Engineer: An arginine on a loop near the N terminus marks this site on a type II toxin-antitoxin system RelE/ParE family toxin from Gemmatimonadota.

The target is: MKQARFQIRYEPEVTGFIAKLAKVPQKQVERDFEKLAGRGLKARPPLTGHIEGPIWELRSKVAGYGLYRIFYYRDGAASFHAFYPYHKKDNRLPNRVRVEVLGRYEQLTGKKP

The starting antibody Fv is: VH: EVKLVESEGGLVQPGSSMKFSCTASGFDFDVYSMAWVRQVPGKGLEWVANIGNEADFTDYLDSLKSRFIISRDNAKNILYLQMSSLKSEDTATYYCARYKLSTYMAYWGQGTTLTVSS VL: DIVMTQSQKFMSTSVGDRVSVTCKASQNIRHYVAWYQQKPGQSPKALIYSASYRASGVPDRFTGSGSGTDFTLTINNVQSEDLAYFCQQYYSFPTTFGGGTKLEIK

Modelled complex:
Amino acid sequence: MKQARFQIRYEPEVTGFIAKLAKVPQKQVERDFEKLAGRGLKARPPLTGHIEGPIWELRSKVAGYGLYRIFYYRDGAASFHAFYPYHKKDNRLPNRVRVEVLGRYEQLTGKKP
Amino acid sequence: EVKLVESEGGLVQPGSSMKFSCTASGFDFDVYSMAWVRQVPGKGLEWVANIGNEADFTDYLDSLKSRFIISRDNAKNILYLQMSSLKSEDTATYYCARYKLSTYMAYWGQGTTLTVSS
Amino acid sequence: DIVMTQSQKFMSTSVGDRVSVTCKASQNIRHYVAWYQQKPGQSPKALIYSASYRASGVPDRFTGSGSGTDFTLTINNVQSEDLAYFCQQYYSFPTTFGGGTKLEIK
């Protein structure tokens, strides 16, 4: 096979966040990660959104729970690295969180976004 | 309750073909990547094949990809493994497994035994 | 492919003991390790993922540790039904398993 699905690697805080979710949002987040892996670089809104530079978000909208956002970047030819989970019922992304995401990316990669 | 049930195993001669099925229940089958893993008696576990949740990709252990085909029917919640040109070294217990986040196998079927013998 | 090595195939122990099962990866795989238990006549059961997180319903007598290349599953209060343990790396494709460590309860 010349095409392979994207591998997704998860920082422990992402894994822990997903493990603590209620069943309905957990199922949706898991489904959306499977879609991301299968679509790779072809993933697009509403599943994904671009944030800044190499940083993207996986978006899981769940009725009654709001929008789950999990930030990721490409860390290889066919791999993504999910590194920062965020959820509030308000669908806006606060500037404070944006700054934390950029800082965490730099911490993990040694690169500025 | 997540449940994976493999079809009955069998004794076949070398060169034969066989198809295993795995019926899934207790979860939304079309959400998850699935795998087959085999265990040779007295030896460890060996991953055999993967299939994506939409059957949009398949991957195989390199030595098996010319002889084994993984497939799925999301309408019936069934995972399949078609095996052809069977050899004695294919003798093993075969497990249907569901990944979690495409990482580790969180759930396993009971296993089904294939014996390939002259 | 990444090789996962469990250098001890058998370990003698007694009910109530604390034992450590080790697994070494052929390259740095950070925390991308799972551990499985297999009892006789049963399929594998996930115990630990992400090197140290317990799977649902797994008692706290099972703990995982390590990162990089060296990983340990610690089993406190060994019970008579504790038999075989396997590690798995899921850092890169293809996923691979260690050869297993069987506890011999005396």
């Amino acid at each position: 096979m010349k095409q392979a699905r994207f591998q997704i690697r998860y920082e422990p805080e992402v894994t822990g966040f997903i493990a603590k979710l209620a069943k309905v949002p957990q199922k949706q987040v898991e489904r959306d990660f499977e879609k991301l892996a299968g679509r790779g670089l072809k993933a697009r809104p509403p599943l994904t959104g671009h944030i800044e530079g190499p940083i993207w978000e996986l978006r899981s909208k769940v009725a009654g729970y709001g929008l789950y956002r999990i930030f990721y970047y490409r860390d290889g030819a066919a791999s993504f690295h999910a590194f920062y989970p965020y959820h509030k019922k308000d669908n806006r992304l606060p500037n404070r969180v944006r700054v934390e995401v950029l800082g965490r990316y730099e911490q993990l990669t040694g690169k500025k976004p | 309750e997540v449940k994976l049930v493999e079809s009955e195993g069998g004794l076949v001669q070398p060169g034969s073909s066989m198809k295993f099925s795995c019926t899934a229940s207790g979860f939304d089958f079309d959400v998850y990547s699935m795998a087959w893993v085999r265990q040779v008696p007295g030896k460890g576990l060996e991953w055999v094949a993967n299939i994506g949740n939409e059957a949009d990709f398949t991957d195989y252990l390199d030595s098996l990809k010319s002889r084994f085909i993984i497939s799925r029917d999301n309408a019936k919640n069934i995972l399949y493994l078609q095996m052809s040109s069977l050899k004695s070294e294919d003798t093993a217990t075969y497990y249907c497994a569901r990944y979690k986040l495409s990482t580790y196998m969180a759930y396993w079927g009971q296993g089904t035994t294939l014996t390939v013998s002259s | 492919d990444i090789v996962m090595t469990q250098s001890q195939k058998f370990m003698s122990t007694s009910v109530g003991d604390r034992v450590s099962v080790t697994c070494k990866a052929s390259q740095n795989i950070r925390h991308y390790v799972a551990w499985y238990q297999q009892k006789p006549g049963q399929s594998p059961k996930a115990l630990i993922y992400s090197a140290s997180y317990r799977a649902s319903g797994v008692p706290d007598r099972f703990t995982g540790s390590g990162s990089g290349t060296d990983f340990t599953l610690t089993i406190n209060n060994v019970q008579s039904e504790d038999l075989a343990y396997f590690c798995q790396q899921y850092y890169s494709f293809p996923t691979t398993f260690g050869g297993g460590t069987k506890l011999e309860i005396k």

Analyst: Every structure and binding outcome here is a computed prediction, not a measurement. Numbering runs sequentially along each chain. Binder residues carry VH or VL, and bare ones, like that arginine, R5, are the target's.

Engineer: VH F57 rests against R5, and VL Y49 against T15. Tighter or looser binding after VH F57E with VL Y49M?

Analyst: Predicted looser, so the starting design stays. VH E57 lies against A4 and R5 and hydrogen-bonds to the R5 backbone, without forming a salt bridge. VL M49 hardly reaches T15. Losing either aromatic ring could be responsible.

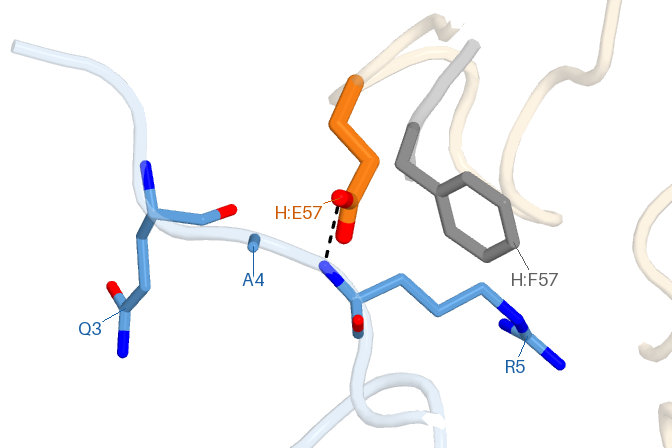
VH F57E beside Q3, A4 and R5, with the old side chain gray, the new one orange and target residues blue. Here and below, any dashes link polar atoms that lie close in one sampled model; some don't hold up in repeat predictions, and the text doesn't count them.

Engineer: VH L101 sits among Y10, I18, E30 and F33, its backbone bonded to Y10. Does VH L101K keep, gain or lose binding?

Analyst: It is expected to lose binding. The lysine forms a salt bridge with E30 but gives up F33. This largely hydrophobic patch probably suits leucine better than a charge.

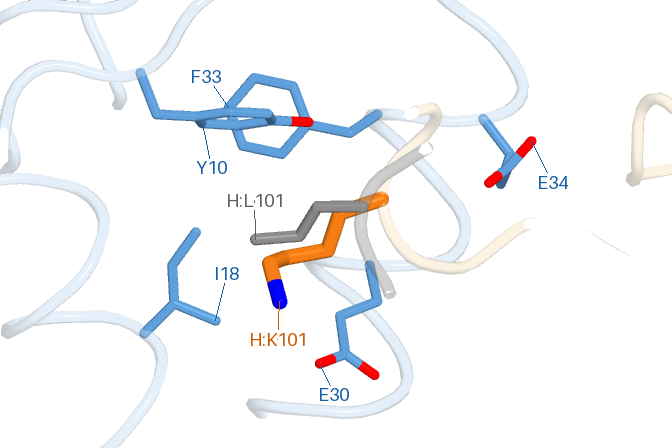
VH L101K with Y10, I18, E30, F33 and E34.

Engineer: VH K100 forms a salt bridge with E30, and VH S102 hydrogen-bonds to R5 and E34. Is VH K100Q with VH S102L likely to hurt?

Analyst: No, it is predicted to help, and this variant becomes the current lead. VH Q100 hydrogen-bonds to E30, while VH L102 lies against R5 and E34. VH D59 gains a salt bridge with R5, though VH D28 loses one with R31. Leucine may suit the carbon stretches of those charged side chains, but neither change can be credited alone.

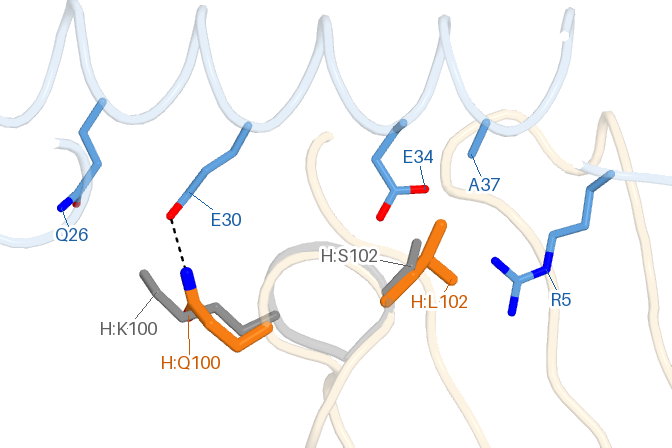
VH K100Q and VH S102L near R5, E30 and E34.

Engineer: VL Y91 leans on R9 and bonds to it through its own backbone. Tighter or looser with VL Y91K?

Analyst: Neither, really, in the prediction. The lysine loses the side-chain contact, but its backbone bonds to Q7 and R9, which suggests the main chain matters most here.

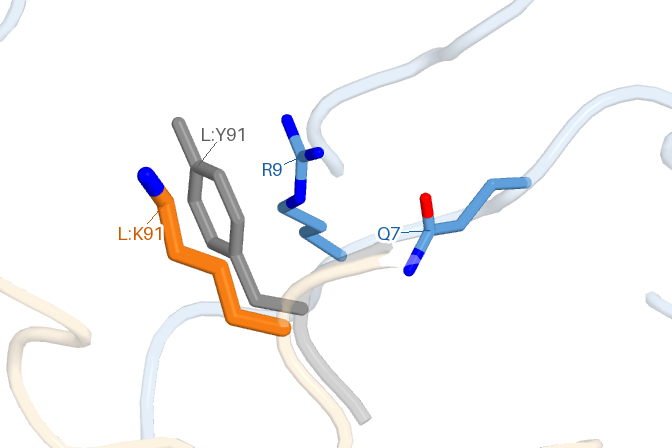
VL Y91K beside Q7 and R9.

Engineer: And does replacing that same tyrosine on R9 with a larger ring, VL Y91W, keep, gain or lose binding?

Analyst: It is expected to keep it. Tryptophan covers R9 and makes the same backbone bonds as lysine, with no evident benefit. The current lead retains tyrosine.

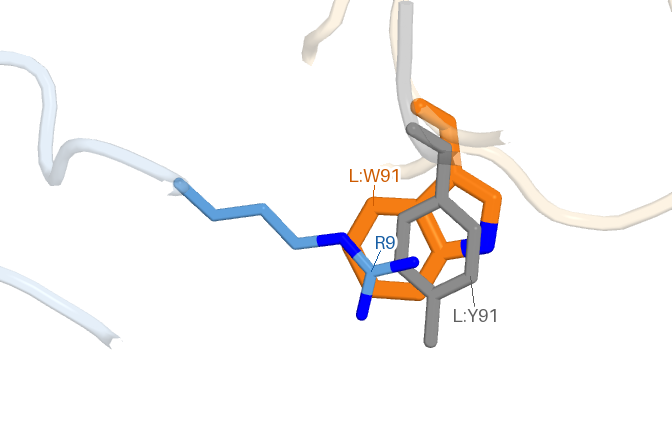
VL Y91W beside R9.

Engineer: VL S92 only grazes Q7 and R9, and VL F93 grazes R5 and Q7. Would VL S92A with VL F93L hurt?

Analyst: No, predicted binding stays about the same. Both replacements remain at the fringe, where there is probably little to lose.

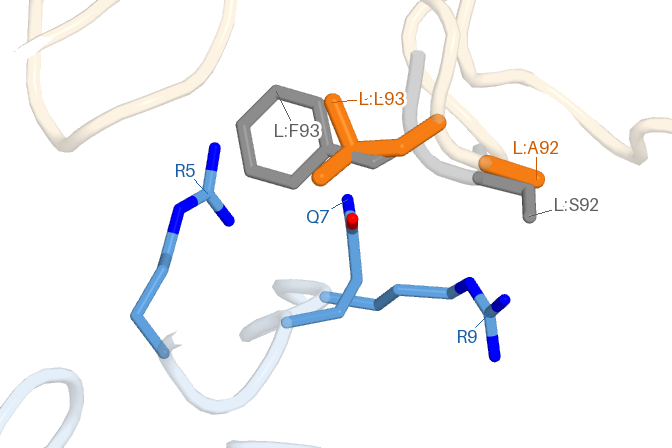
VL S92A and VL F93L near R5, Q7 and R9.

Engineer: VH S33 hydrogen-bonds to E34 through side chain and backbone, and VH F57 touches R5 and G38. Tighter or looser after VH S33T with VH F57V?

Analyst: Neither, by the prediction. Threonine keeps both bonds to E34 and adds one to R5, while valine meets Q3, A4 and R5. Preserving a small hydroxyl side chain may explain the tolerance, although opposing effects could cancel.

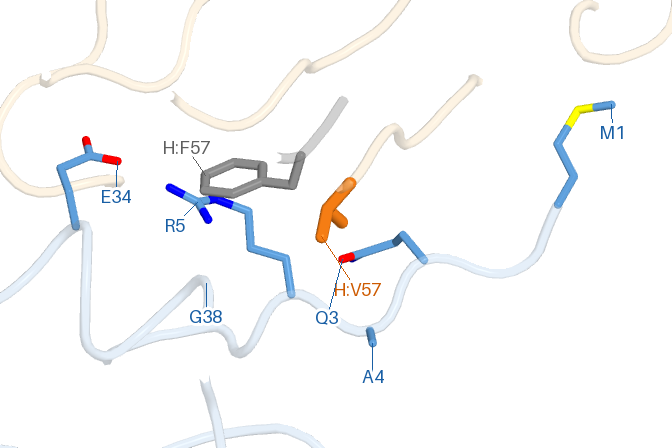
VH F57V near Q3, A4, R5 and G38.

Engineer: VL F93 still only skims R5 and Q7. What does VL F93Y do to binding?

Analyst: It is expected to keep it. Tyrosine settles against R5, but that contact seems to add little, so the current lead stands.

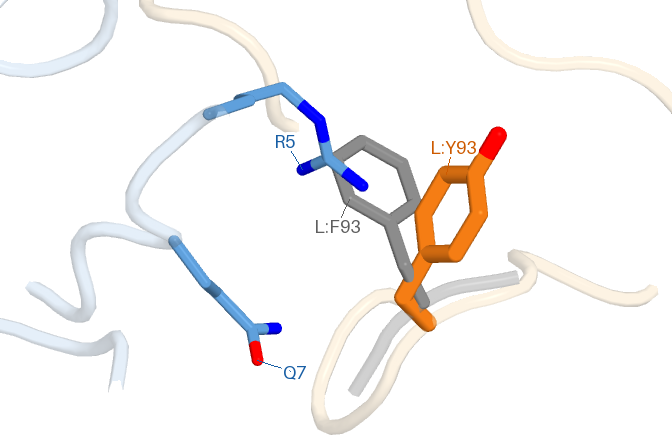
VL F93Y beside R5 and Q7.

Engineer: VH D59 has its salt bridge with R5, and VL Y91 rests on R9. Is VH D59H with VL Y91Q likely to hurt?

Analyst: Yes, the prediction is weaker binding. Histidine touches R5 without the salt bridge, while glutamine keeps the R9 contacts and adds a backbone bond to Q7. Since VL position 91 tolerates other replacements, histidine is the likelier cause, though this pair cannot prove it.

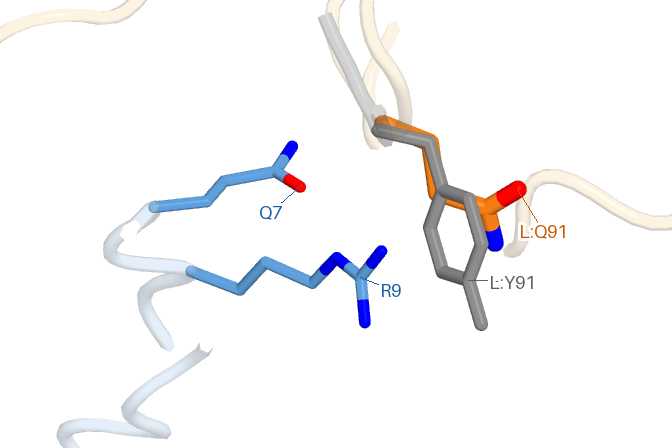
VL Y91Q beside Q7 and R9.

Engineer: VL Y32 lies against R9. Tighter or looser with VL Y32H?

Analyst: Predicted tighter, and it joins the current lead. Histidine lies against R9 just as tyrosine does, so the contacts do not explain the gain.

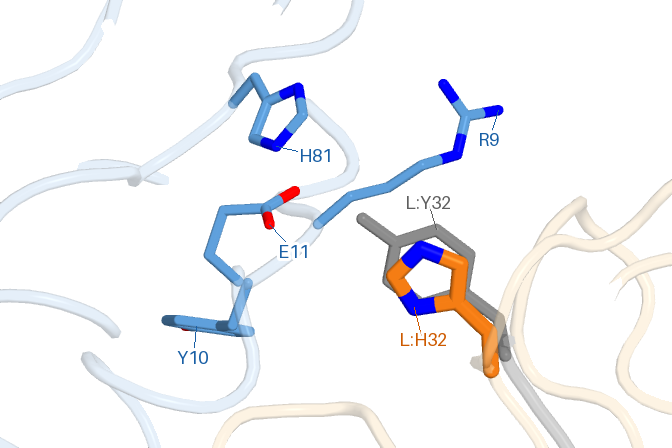
VL Y32H with R9, Y10, E11 and H81.

Engineer: Back to the salt bridge between VH D59 and R5. Does VH D59L keep, gain or lose binding?

Analyst: It is expected to keep it. Leucine makes no lasting target contact, but VH N50 picks up a hydrogen bond to R5, and VL R30 a salt bridge with D75. These may compensate, so the original bridge looks dispensable. The current lead keeps aspartate.

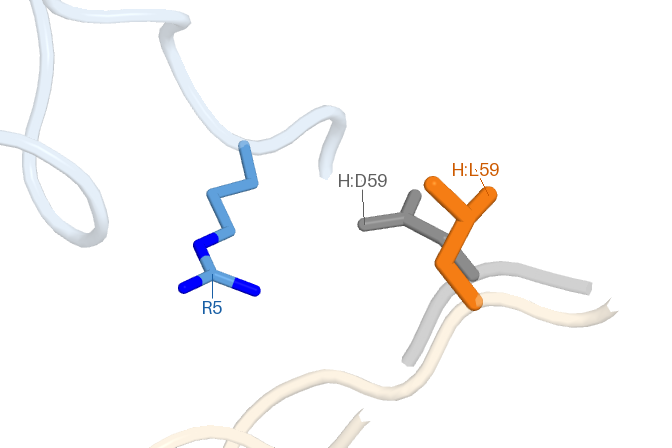
VH D59L near R5.

Engineer: VL H32 contacts R9, and VL F93 just brushes Q7. Would VL H32W with VL F93Q hurt?

Analyst: No, computed binding is about level, and neither is carried forward. Tryptophan spreads across R9, Y10 and H81 and bonds to the Y10 backbone, while glutamine touches R5. VL H31 loses its own bond to Y10, so the gains may be partly an exchange.

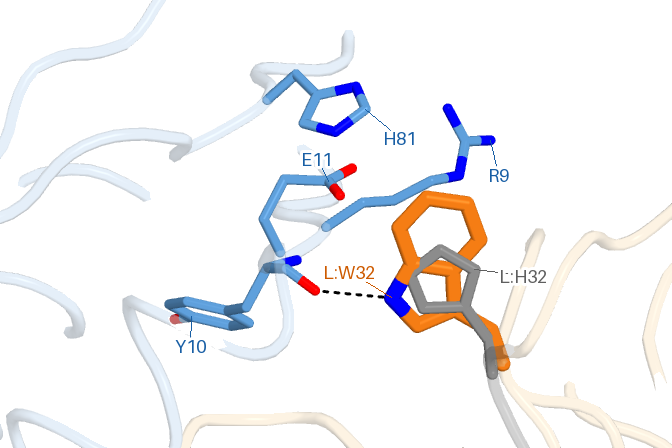
VL H32W with R9, Y10, E11 and H81.

Engineer: VH D59 pairs with R5, and VL S50 scarcely reaches P12 and T15. Tighter or looser after VH D59R with VL S50W?

Analyst: Predicted much looser. The new arginine hardly meets R5, and tryptophan presses against Y10, E11 and P12. VH L101 loses F33, and VL H31 loses its bond to the Y10 backbone. Charge repulsion, crowding or both could be at work.

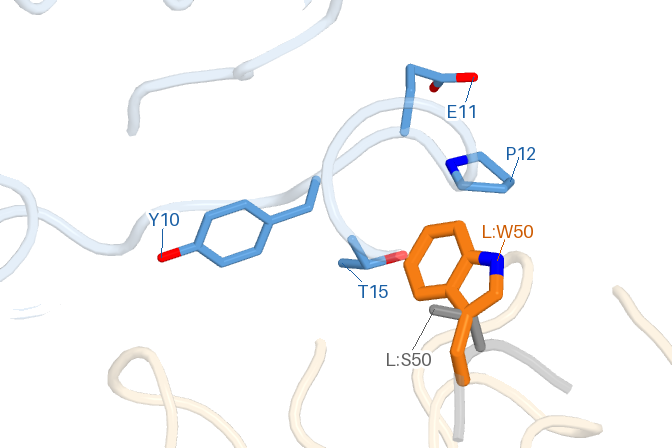
VL S50W with Y10, E11, P12 and T15.

Engineer: VH N53 touches E34, and VH F57 touches R5 and G38. Does VH N53S with VH F57W keep, gain or lose binding?

Analyst: It is expected to gain, and both enter the current lead. Serine stays against E34, tryptophan rests on R5, and VH E54 gains a salt bridge with R39, though a few VL contacts lapse. A broad ring may suit arginine's flat, charged end, or serine may let the loop settle. Their shares cannot be separated.

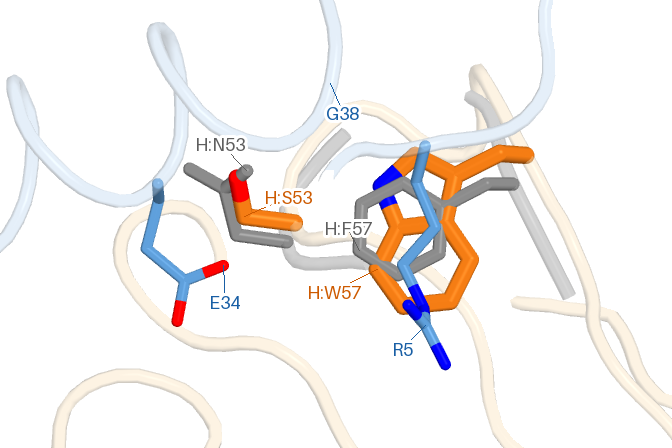
VH N53S and VH F57W near R5, E34 and G38.

Engineer: VH S53 sits against E34, and VH L101 against Y10, E30 and F33. Is VH S53H with VH L101F likely to hurt?

Analyst: Yes, it is predicted to hurt. Histidine still touches E34, but the bridge from VH E54 to R39 disappears. Phenylalanine reaches T15 and I18 yet loses F33, as lysine does there. Leucine's shape may fit better, though either change could be the cause.

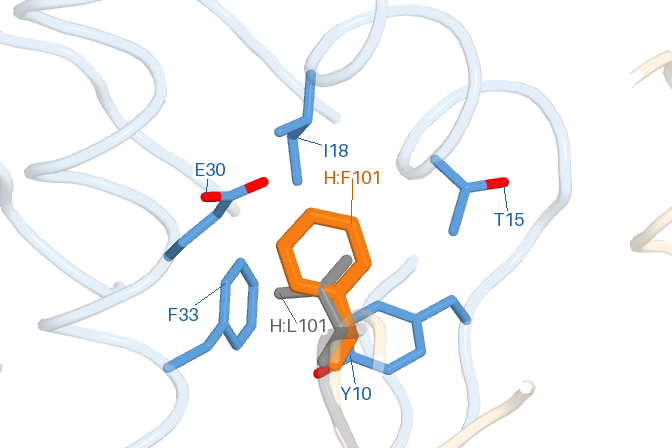
VH L101F with Y10, T15, I18, E30 and F33.

Engineer: VH V31 lies against K27 and R31, and VH S33 has its hydrogen bonds to E34. Tighter or looser after VH V31H with VH S33Y?

Analyst: Much looser, in the prediction. Histidine bonds to K27, and tyrosine to the backbone of E30 and E34. However, VH Y32 loses its hold on E30, and VH D30 its salt bridge with R31. The bulkier pair probably pushes this loop out of position.

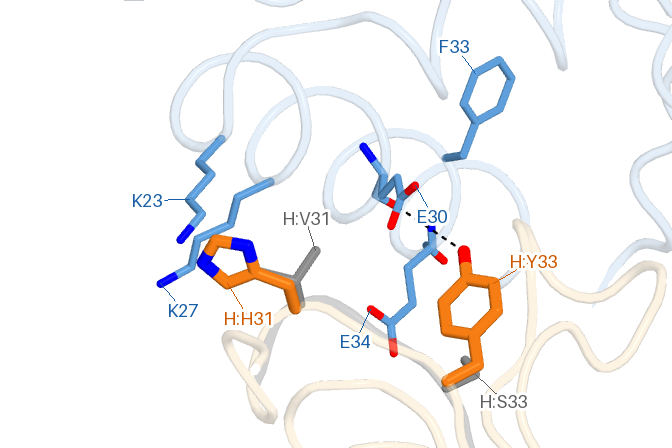
VH V31H and VH S33Y near K27, E30 and E34, with the old binder laid onto the new pose.

Engineer: With serine again bonding to E34 through side chain and backbone, does VH S33N alone keep, gain or lose binding?

Analyst: It is expected to lose binding. Asparagine bonds to E34, but the backbone bond goes, as does the bond from VH Y32 to E30. Alongside the threonine and tyrosine variants, this suggests a preference for a short hydroxyl side chain.

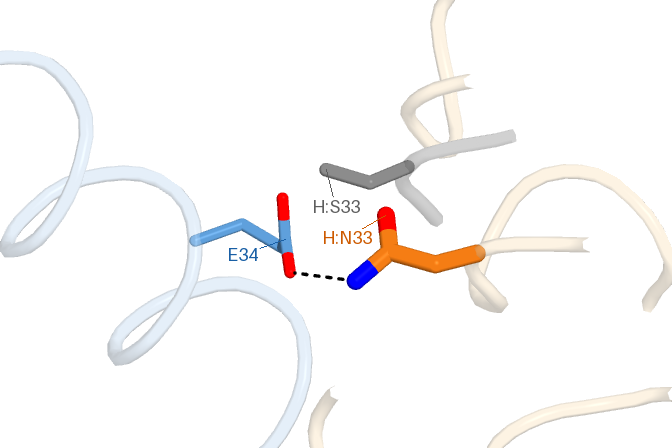
VH S33N beside E34.

Engineer: Which design comes out best overall?

Analyst: The current lead, carrying VH N53S, VH F57W, VH K100Q, VH S102L and VL Y32H. It is predicted to bind far better than the start, with a confidently modelled interface.

Its sequence is: VH: EVKLVESEGGLVQPGSSMKFSCTASGFDFDVYSMAWVRQVPGKGLEWVANIGSEADWTDYLDSLKSRFIISRDNAKNILYLQMSSLKSEDTATYYCARYQLLTYMAYWGQGTTLTVSS VL: DIVMTQSQKFMSTSVGDRVSVTCKASQNIRHHVAWYQQKPGQSPKALIYSASYRASGVPDRFTGSGSGTDFTLTINNVQSEDLAYFCQQYYSFPTTFGGGTKLEIK

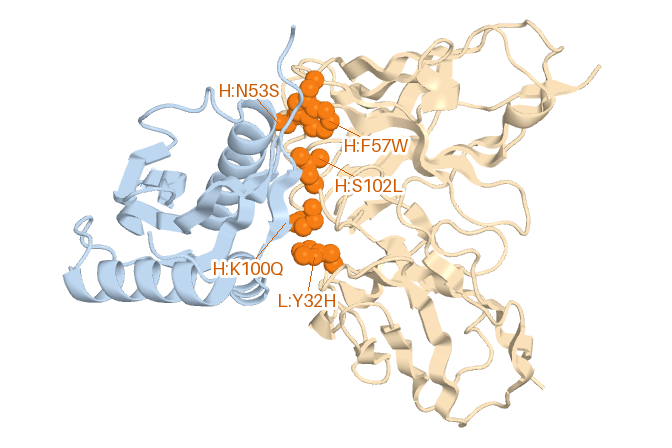
The final complex, with the target pale blue, the binder pale orange and side chains that differ from the start as orange spheres.

Engineer: So what does this target want from a binder?

Analyst: The predictions favor leucine at VH 101 against Y10, E30 and F33, and serine or threonine at VH 33 bonding to E34. VH Y32 and VH Q100 supply hydrogen bonds to E30, while acidic VH D28, VH D30 and VH E54 meet K27, R31 and R39. They also favor two pairs as units: VH Q100 with VH L102, and a small VH S53 with VH W57 resting on R5.

Along R9 to P12, they favor histidine over tyrosine at VL 32, with VL H31 bonding to the Y10 backbone and VL R30 pairing with E11. VL positions 91 to 93 are fairly tolerant, and VH 59 can do without its acid.

They argue against lysine at VH 101 and asparagine at VH 33. With less certainty, because these changes come in pairs, they also disfavor bulky rings at VH 31, VH 33, VH 101 and VL 50, and histidine or arginine at VH 59, facing R5.